The starting design is a 122-residue nanobody that rests its three binding loops, CDR1, CDR2 and CDR3, against a largely acidic surface of its target, a 2Fe-2S ferredoxin-type domain-containing protein from an unclassified Halobacteriovorax. All structures and binding outcomes here are computed, not measured.

Target sequence: MPTVSLVQVTENGELIDEETLSFEIEAGENLWVGLELAGHVLPSGCLAGSCGTCRINVLEGSDNLSKLSVIENDTVEHIKGSYKEAYGETWLEGKEIRLSCRAKVTGDVKIHILKK

Starting binder sequence: QVQLQESGGGSVQPGGSLTLSCAASGYTFKLRSYGWFRQAPGKENEGVAAIGSLGGKTTYADSVKGRFTISRDNAKDTVYLRMNSLKPEDTAIYYCASGHSYLLRARFYKYWGQGTQVTVSS

In silico complex, binder last:
Amino acid sequence: MPTVSLVQVTENGELIDEETLSFEIEAGENLWVGLELAGHVLPSGCLAGSCGTCRINVLEGSDNLSKLSVIENDTVEHIKGSYKEAYGETWLEGKEIRLSCRAKVTGDVKIHILKK
Amino acid sequence: QVQLQESGGGSVQPGGSLTLSCAASGYTFKLRSYGWFRQAPGKENEGVAAIGSLGGKTTYADSVKGRFTISRDNAKDTVYLRMNSLKPEDTAIYYCASGHSYLLRARFYKYWGQGTQVTVSS
């Protein structure tokens, strides 16, 4: 079973390096749904992948998430534009933004939620 | 609070070998990523090698590929940097760092050791 490692964040979105949770999720399961079934509820809004409330950064294991659909890609590009405007290009460096409500898990992955 | 302590630095001749160790203490070692960085006099901090927490994924600077090997021992809470075929250009203070990334960018690493000197000279 894939393991999802969730690094916790402060209210301001900074990593809480000492707080990492681990959940076992069925292979091929939707990441957001799989975490909820494992007892952890991520931030949600529409869960349709258009509002971006379920946004995460992938720290490790991006190859173990399903490829972005057109809808997810459009929303993610909008989210990146907003972060670039607010925090600059350097803030985006090294980040891999996904929508947890649109990604299926096929292997181990390490993530954290993104605020805003 | 994660604390990192490097050891194994020293002086060697060109072509020699050294193995650096980084003893980590604090919260969960196996859930964190680790990197080695170096700083030579008058130069900026440079990422050397990094190792992730998932399956031991590694990243190396082009300047050290094939010569340096990063590894970790989760049973001993220790990270290693095996350095072979050392060159004078490898002379620097080497730092162990801890974060949640395997990228070679210092800003992704929150905890840092005090550094250990490596000197390569004839």

Numbering runs sequentially along each chain, not by an antibody scheme. The binder's Ser33, Ser53 and Leu54 gather around target Glu60, its Arg32 and His100 meet target Asp17, and its Arg105 and Arg107 pair with target Glu93. Both chains have a Lys110. Each design mutates the template, meaning the best binder so far.

Binder Arg107 forms a salt bridge with target Glu93 and hydrogen bonds to the target backbone at Thr90 and Glu93, while binder Lys110 pairs with target Asp17. How do serine in place of Arg107 and asparagine in place of Lys110 affect binding?

Prediction: Negatively, most likely. Ser107 makes no lasting contact, and Asn110 offers target Asp17 only a hydrogen bond. Losing positive charge probably hurts, though neither mutation is tested alone.

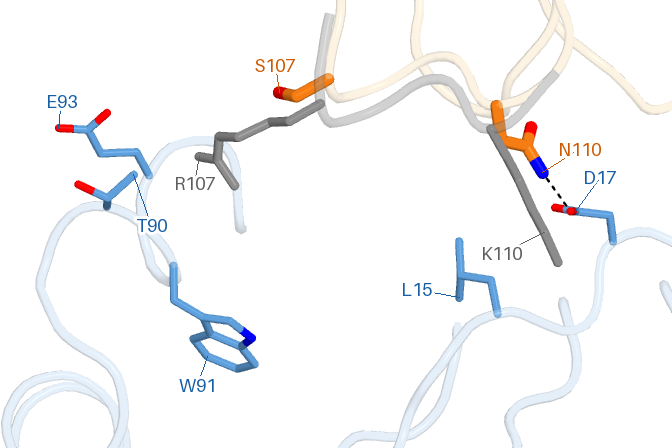
Serine in place of Arg107 and asparagine in place of binder Lys110, with old side chains gray, new ones orange, and target residues including Asp17, Thr90 and Glu93 blue. Only one of the repeated predictions is pictured each time, with dashes for its possible hydrogen bonds; the description keeps to bonds found in a majority of the models.

Binder Ser33 hydrogen bonds to target Glu60, and binder Leu103 lies against target Gly94. Do phenylalanine in place of Ser33 and methionine in place of Leu103 make the binder stick better?

Prediction: No, binding becomes far worse. The binder cannot be placed reliably, so its contacts are unknown. The ring may crowd the serine's site, but methionine could contribute.

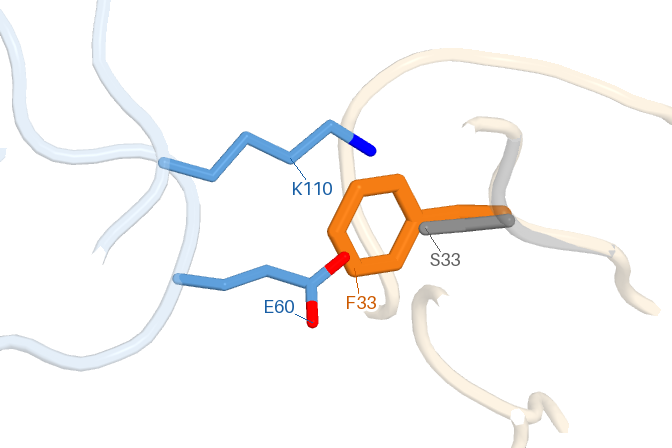
Phenylalanine in place of Ser33, overlaid on the template's pose beside target Glu60 and Lys110.

Binder Gly52 only grazes target Glu60. Does a design with glutamine in place of Gly52 outperform the template?

Prediction: No, it underperforms. Gln52 packs against target Glu60 while binder Tyr102 loses that contact, suggesting that the added side chain displaces a useful neighbor.

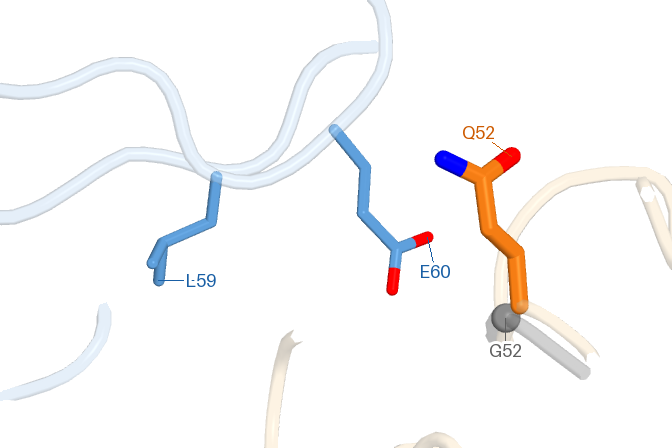
Glutamine in place of Gly52, near target Leu59 and Glu60.

Binder His100 nestles against target Val7, Leu15, Asp17 and Lys110, hydrogen bonding to the last. Would serine in place of His100 compromise the binder's hold?

Prediction: Yes, it likely would. Ser100 hydrogen bonds to target Asp17 and, through its backbone, to target Lys110, but this apparently cannot replace the ring's packing.

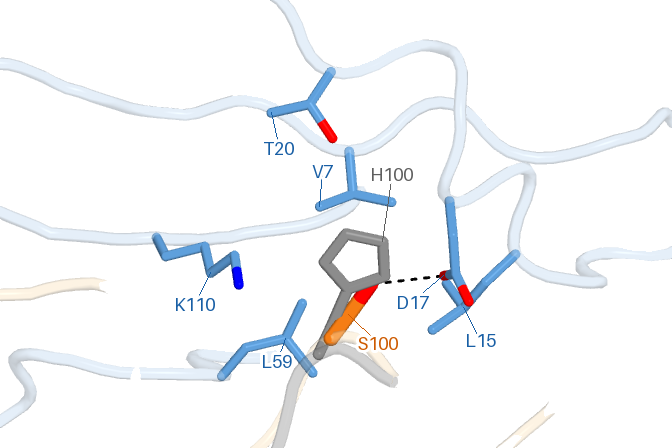
Serine in place of His100, among target Val7, Leu15, Asp17 and Lys110.

Binder Ser33 offers its small hydroxyl group to target Glu60. Where does a design with lysine in place of Ser33 land relative to the template?

Prediction: Far below it. No dependable binding pose emerges. Lysine's charge should suit a glutamate, so its length, or repulsion from nearby target Lys110, may be the trouble.

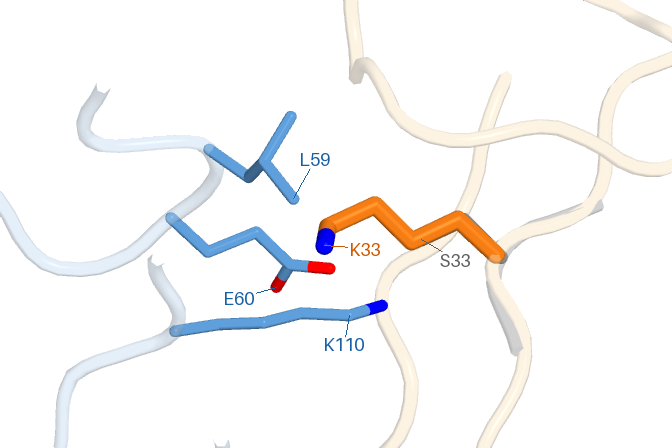
Lysine in place of Ser33, overlaid on the template's pose beside target Leu59, Glu60 and Lys110.

The binder's His100 covers target Val7 and Leu15, and its Arg107 holds target Thr90 and Glu93. What is the impact of serine in place of His100 together with lysine in place of Arg107?

Prediction: Negative, most likely. The ring's packing disappears, and Lys107 keeps the salt bridge but not the bonds to the target backbone. Ser100 is already unfavorable alone, so lysine's share is unclear.

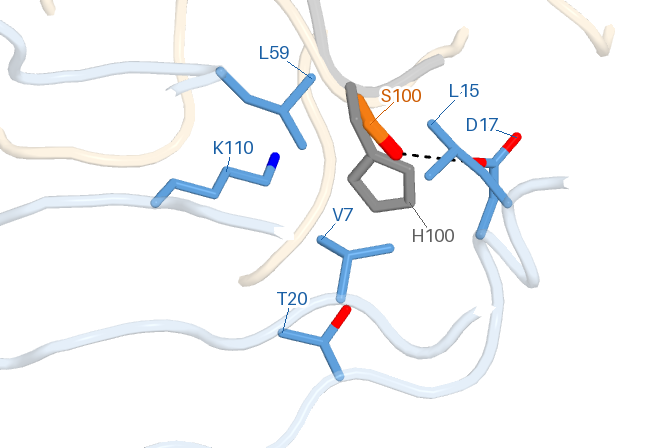
Serine in place of His100, with target Val7, Leu15, Asp17 and Lys110.

Binder Lys57 just brushes target Asp63. Does asparagine in place of Lys57 help the binder stick?

Prediction: No, binding stays roughly where it was. Asn57 only skims target Glu60, so the position seems peripheral. The template is unchanged.

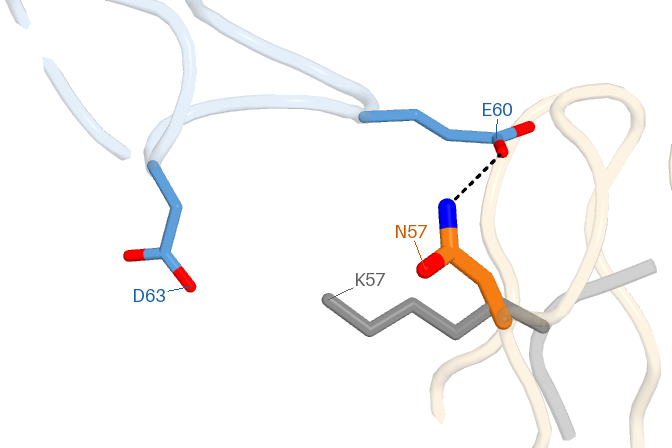
Asparagine in place of Lys57, near target Glu60 and Asp63.

Binder Ser53 hydrogen bonds to target Glu60 and Lys110, and binder Leu54 packs against both, plus target Asp108 and Val109. Does a design with lysine in place of Ser53 and histidine in place of Leu54 outperform the template?

Prediction: No, it underperforms badly. Its position on the target is too uncertain to read contacts from. Either mutation could spoil what looks like a close fit.

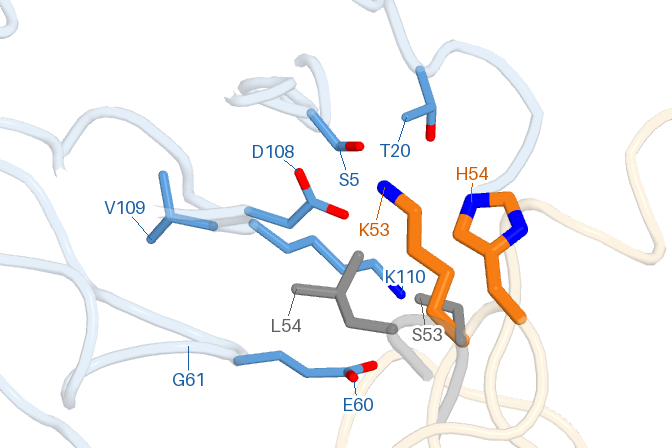
Lysine in place of Ser53 and histidine in place of Leu54, overlaid on the template's pose near target Glu60, Asp108, Val109 and Lys110.

Binder Ser101 has no consistent contact with the target. Would glutamine in place of Ser101 weaken the hold?

Prediction: Unlikely; the hold probably tightens. Gln101 lies against target Leu59 and hydrogen bonds to the backbone of target Gly94, apparently spanning a gap that serine cannot. This design becomes the template.

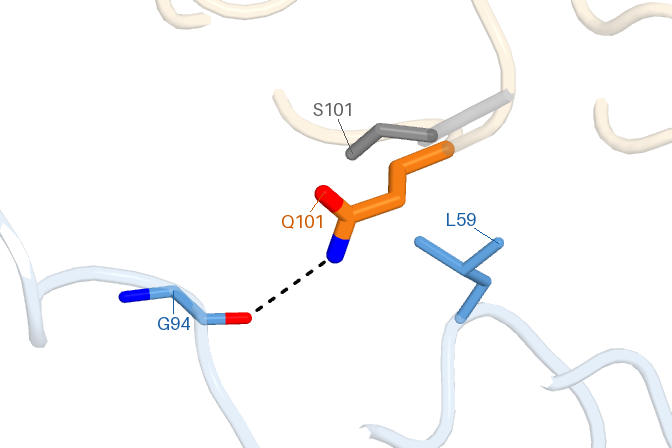
Glutamine in place of Ser101, with target Leu59 and Gly94.

In this template, binder His100 touches target Val7, Leu15 and Lys110. Where does a design with glutamate in place of His100 land?

Prediction: Below the template. Glu100 gains a salt bridge to target Lys110, but loses target Val7 and sits close to target Asp17. Repulsion between like charges and poorer packing probably outweigh the gain.

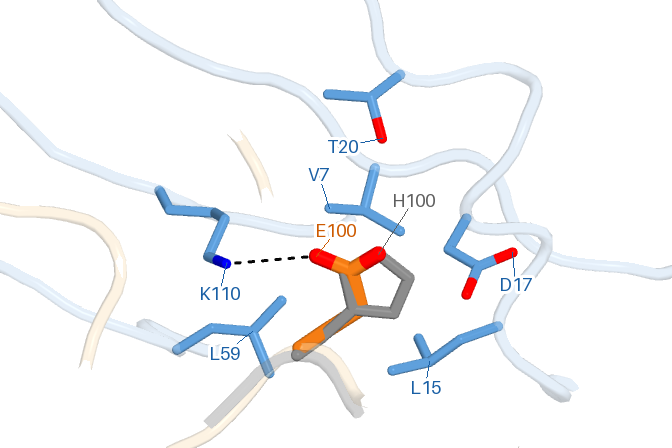
Glutamate in place of His100, among target Val7, Leu15, Asp17 and Lys110.

Binder Thr28 lacks a regular partner on the target. How does histidine in place of Thr28 affect binding?

Prediction: Negligibly, most likely. His28 leans on target Glu18, but the binder's Leu54 and Arg107 lose some packing, perhaps cancelling the benefit. The template keeps threonine.

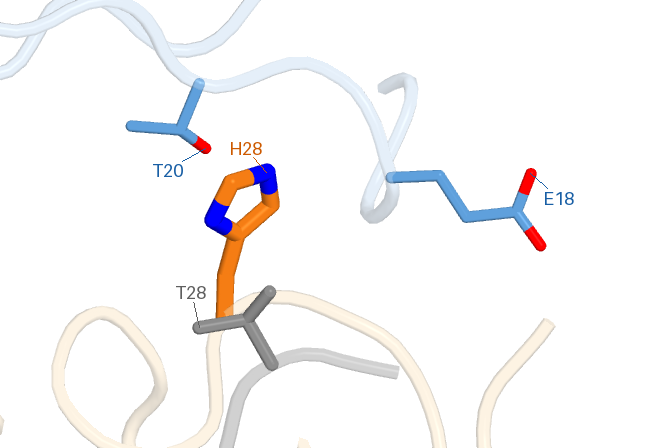
Histidine in place of Thr28, near target Glu18 and Thr20.

The binder's His100 sits against target Val7, Leu15 and Lys110, and its Tyr111 hydrogen bonds to target Asp17. Do tryptophan in place of His100 and arginine in place of Tyr111 make it stick better?

Prediction: Yes, they improve binding. Trp100 extends the packing to target Asp17 and Thr20, while Arg111 forms salt bridges with target Asp17 and Glu18. The broader ring, the complementary charge or both may be responsible. Both mutations join the template.

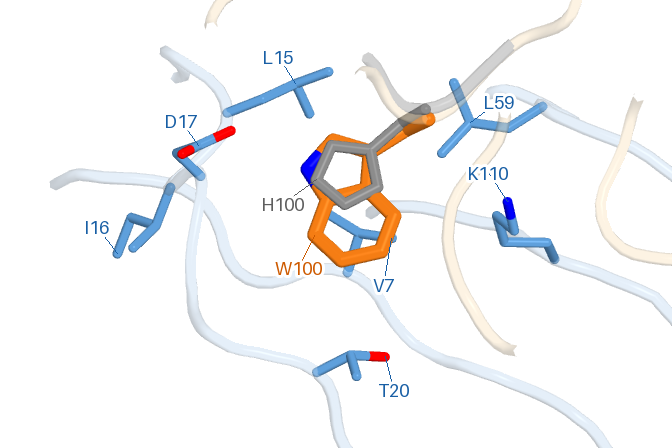
Tryptophan in place of His100, among target Val7, Leu15, Asp17, Thr20 and Lys110.

Binder Trp100 now spreads over the patch around target Leu15 and Thr20, while binder Arg107 still bonds to target Thr90 and Glu93. Does a design with phenylalanine in place of Trp100 and asparagine in place of Arg107 outperform the template?

Prediction: No, it falls far short. Phe100 no longer packs against target Thr20 or Lys110, and Asn107 finds no stable partner. Either loss could account for the drop.

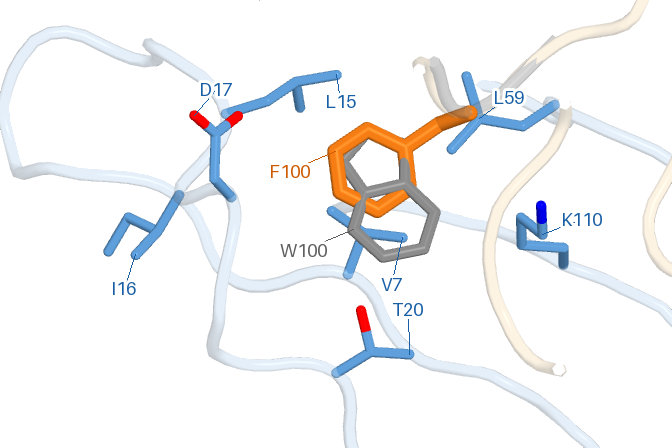
Phenylalanine in place of Trp100, among target Val7, Leu15, Thr20 and Lys110.

Binder Ser33 currently hydrogen bonds to target Glu60 and Lys110. Would asparagine in place of Ser33 compromise the hold?

Prediction: Yes, probably severely. Asn33 keeps the same partners, but binder Trp100 loses target Thr20 and binder Gln101 loses target Leu59. Even modest extra bulk seems to disturb the fit, consistent with the phenylalanine and lysine designs at this position.

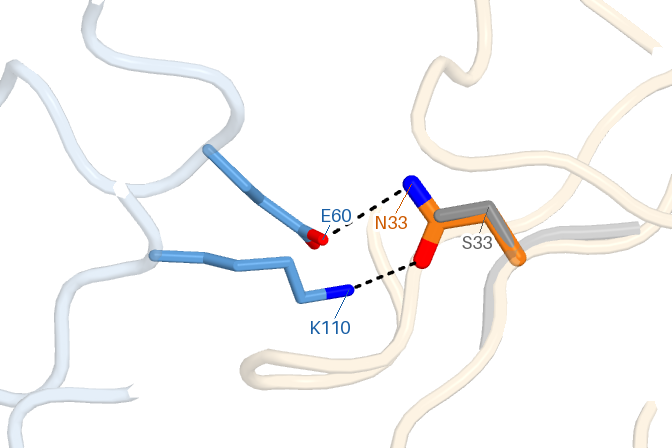
Asparagine in place of Ser33, beside target Glu60 and Lys110.

Binder Leu31 engages the target only through its backbone, which hydrogen bonds to target Lys110. Where does a design with aspartate in place of Leu31 land relative to the template?

Prediction: Above it. Asp31 keeps that bond, rests against target Thr20 and hydrogen bonds to its side chain and backbone. This local partner may explain why an acid suits an otherwise acidic surface. The mutation is carried forward.

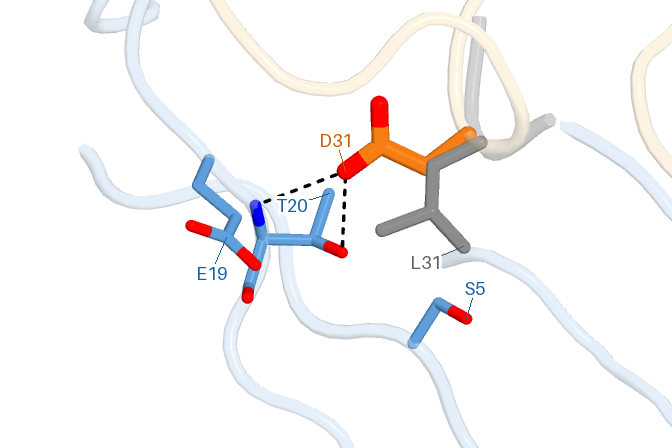
Aspartate in place of Leu31, near target Ser5, Glu19 and Thr20.

Binder Tyr27 has no persistent contact in this template, while binder Gln101 reaches target Leu59 and Gly94. What is the impact of arginine in place of Tyr27 and tryptophan in place of Gln101?

Prediction: Negative, most likely. Arg27 finds no partner, while Trp101 keeps glutamine's contacts and adds target Leu15. The contacts do not explain the decline.

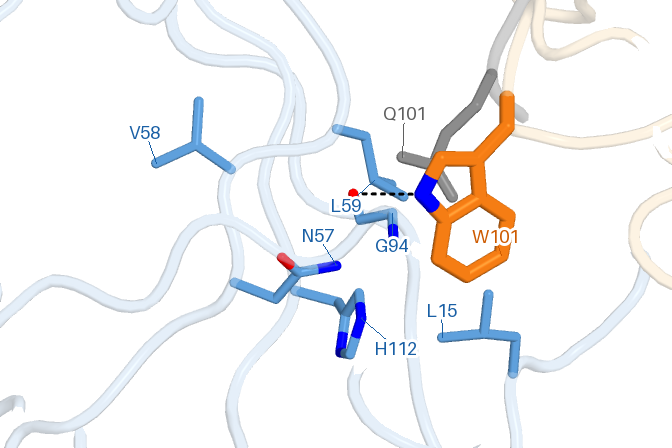
Tryptophan in place of Gln101, near target Leu15, Leu59 and Gly94.

Binder Asp31 bonds to target Thr20, and binder Leu103 is only lightly in touch with target Gly94. Do tryptophan in place of Asp31 and glutamine in place of Leu103 make the binder stick better?

Prediction: No, binding stays about level. Trp31 trades target Thr20 for packing against target Thr3 and Ser5, possibly an even exchange, and Gln103 remains marginal. The template stands.

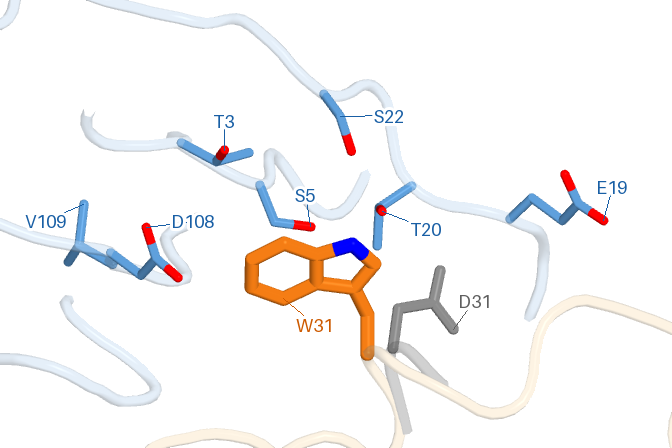
Tryptophan in place of Asp31, near target Thr3, Ser5 and Thr20.

The best design overall carries aspartate in place of Leu31, tryptophan in place of His100, glutamine in place of Ser101 and arginine in place of Tyr111. Its interface is modelled with confidence, and it is predicted to bind far better than the starting design.

Final binder sequence: QVQLQESGGGSVQPGGSLTLSCAASGYTFKDRSYGWFRQAPGKENEGVAAIGSLGGKTTYADSVKGRFTISRDNAKDTVYLRMNSLKPEDTAIYYCASGWQYLLRARFYKRWGQGTQVTVSS

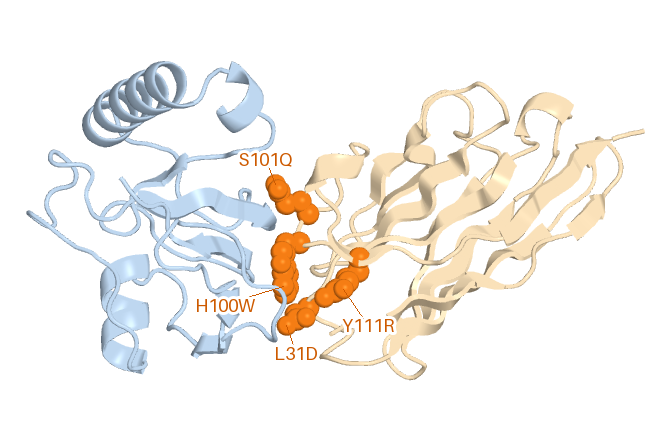
The whole final complex, with the target pale blue, the binder pale orange and the side chains that differ from the start as orange spheres.

Against this target, the predictions favor a broad aromatic ring at binder position 100, over target Val7 and Leu15, and a glutamine at 101 that reaches target Leu59 and Gly94. They favor positive side chains at binder positions 107, 110 and 111, facing target Glu93 and Asp17, although the evidence for these charges and for tryptophan at 100 comes from paired mutations. Binder position 31 seems to benefit from a side chain that engages the target, as aspartate does with target Thr20.

Around target Glu60, the predictions favor keeping the binder's Ser33 and Gly52 small and its Ser53 and Leu54 pair intact. They argue against adding bulk there, putting a small or acidic residue at binder position 100, or stripping positive charge from CDR3.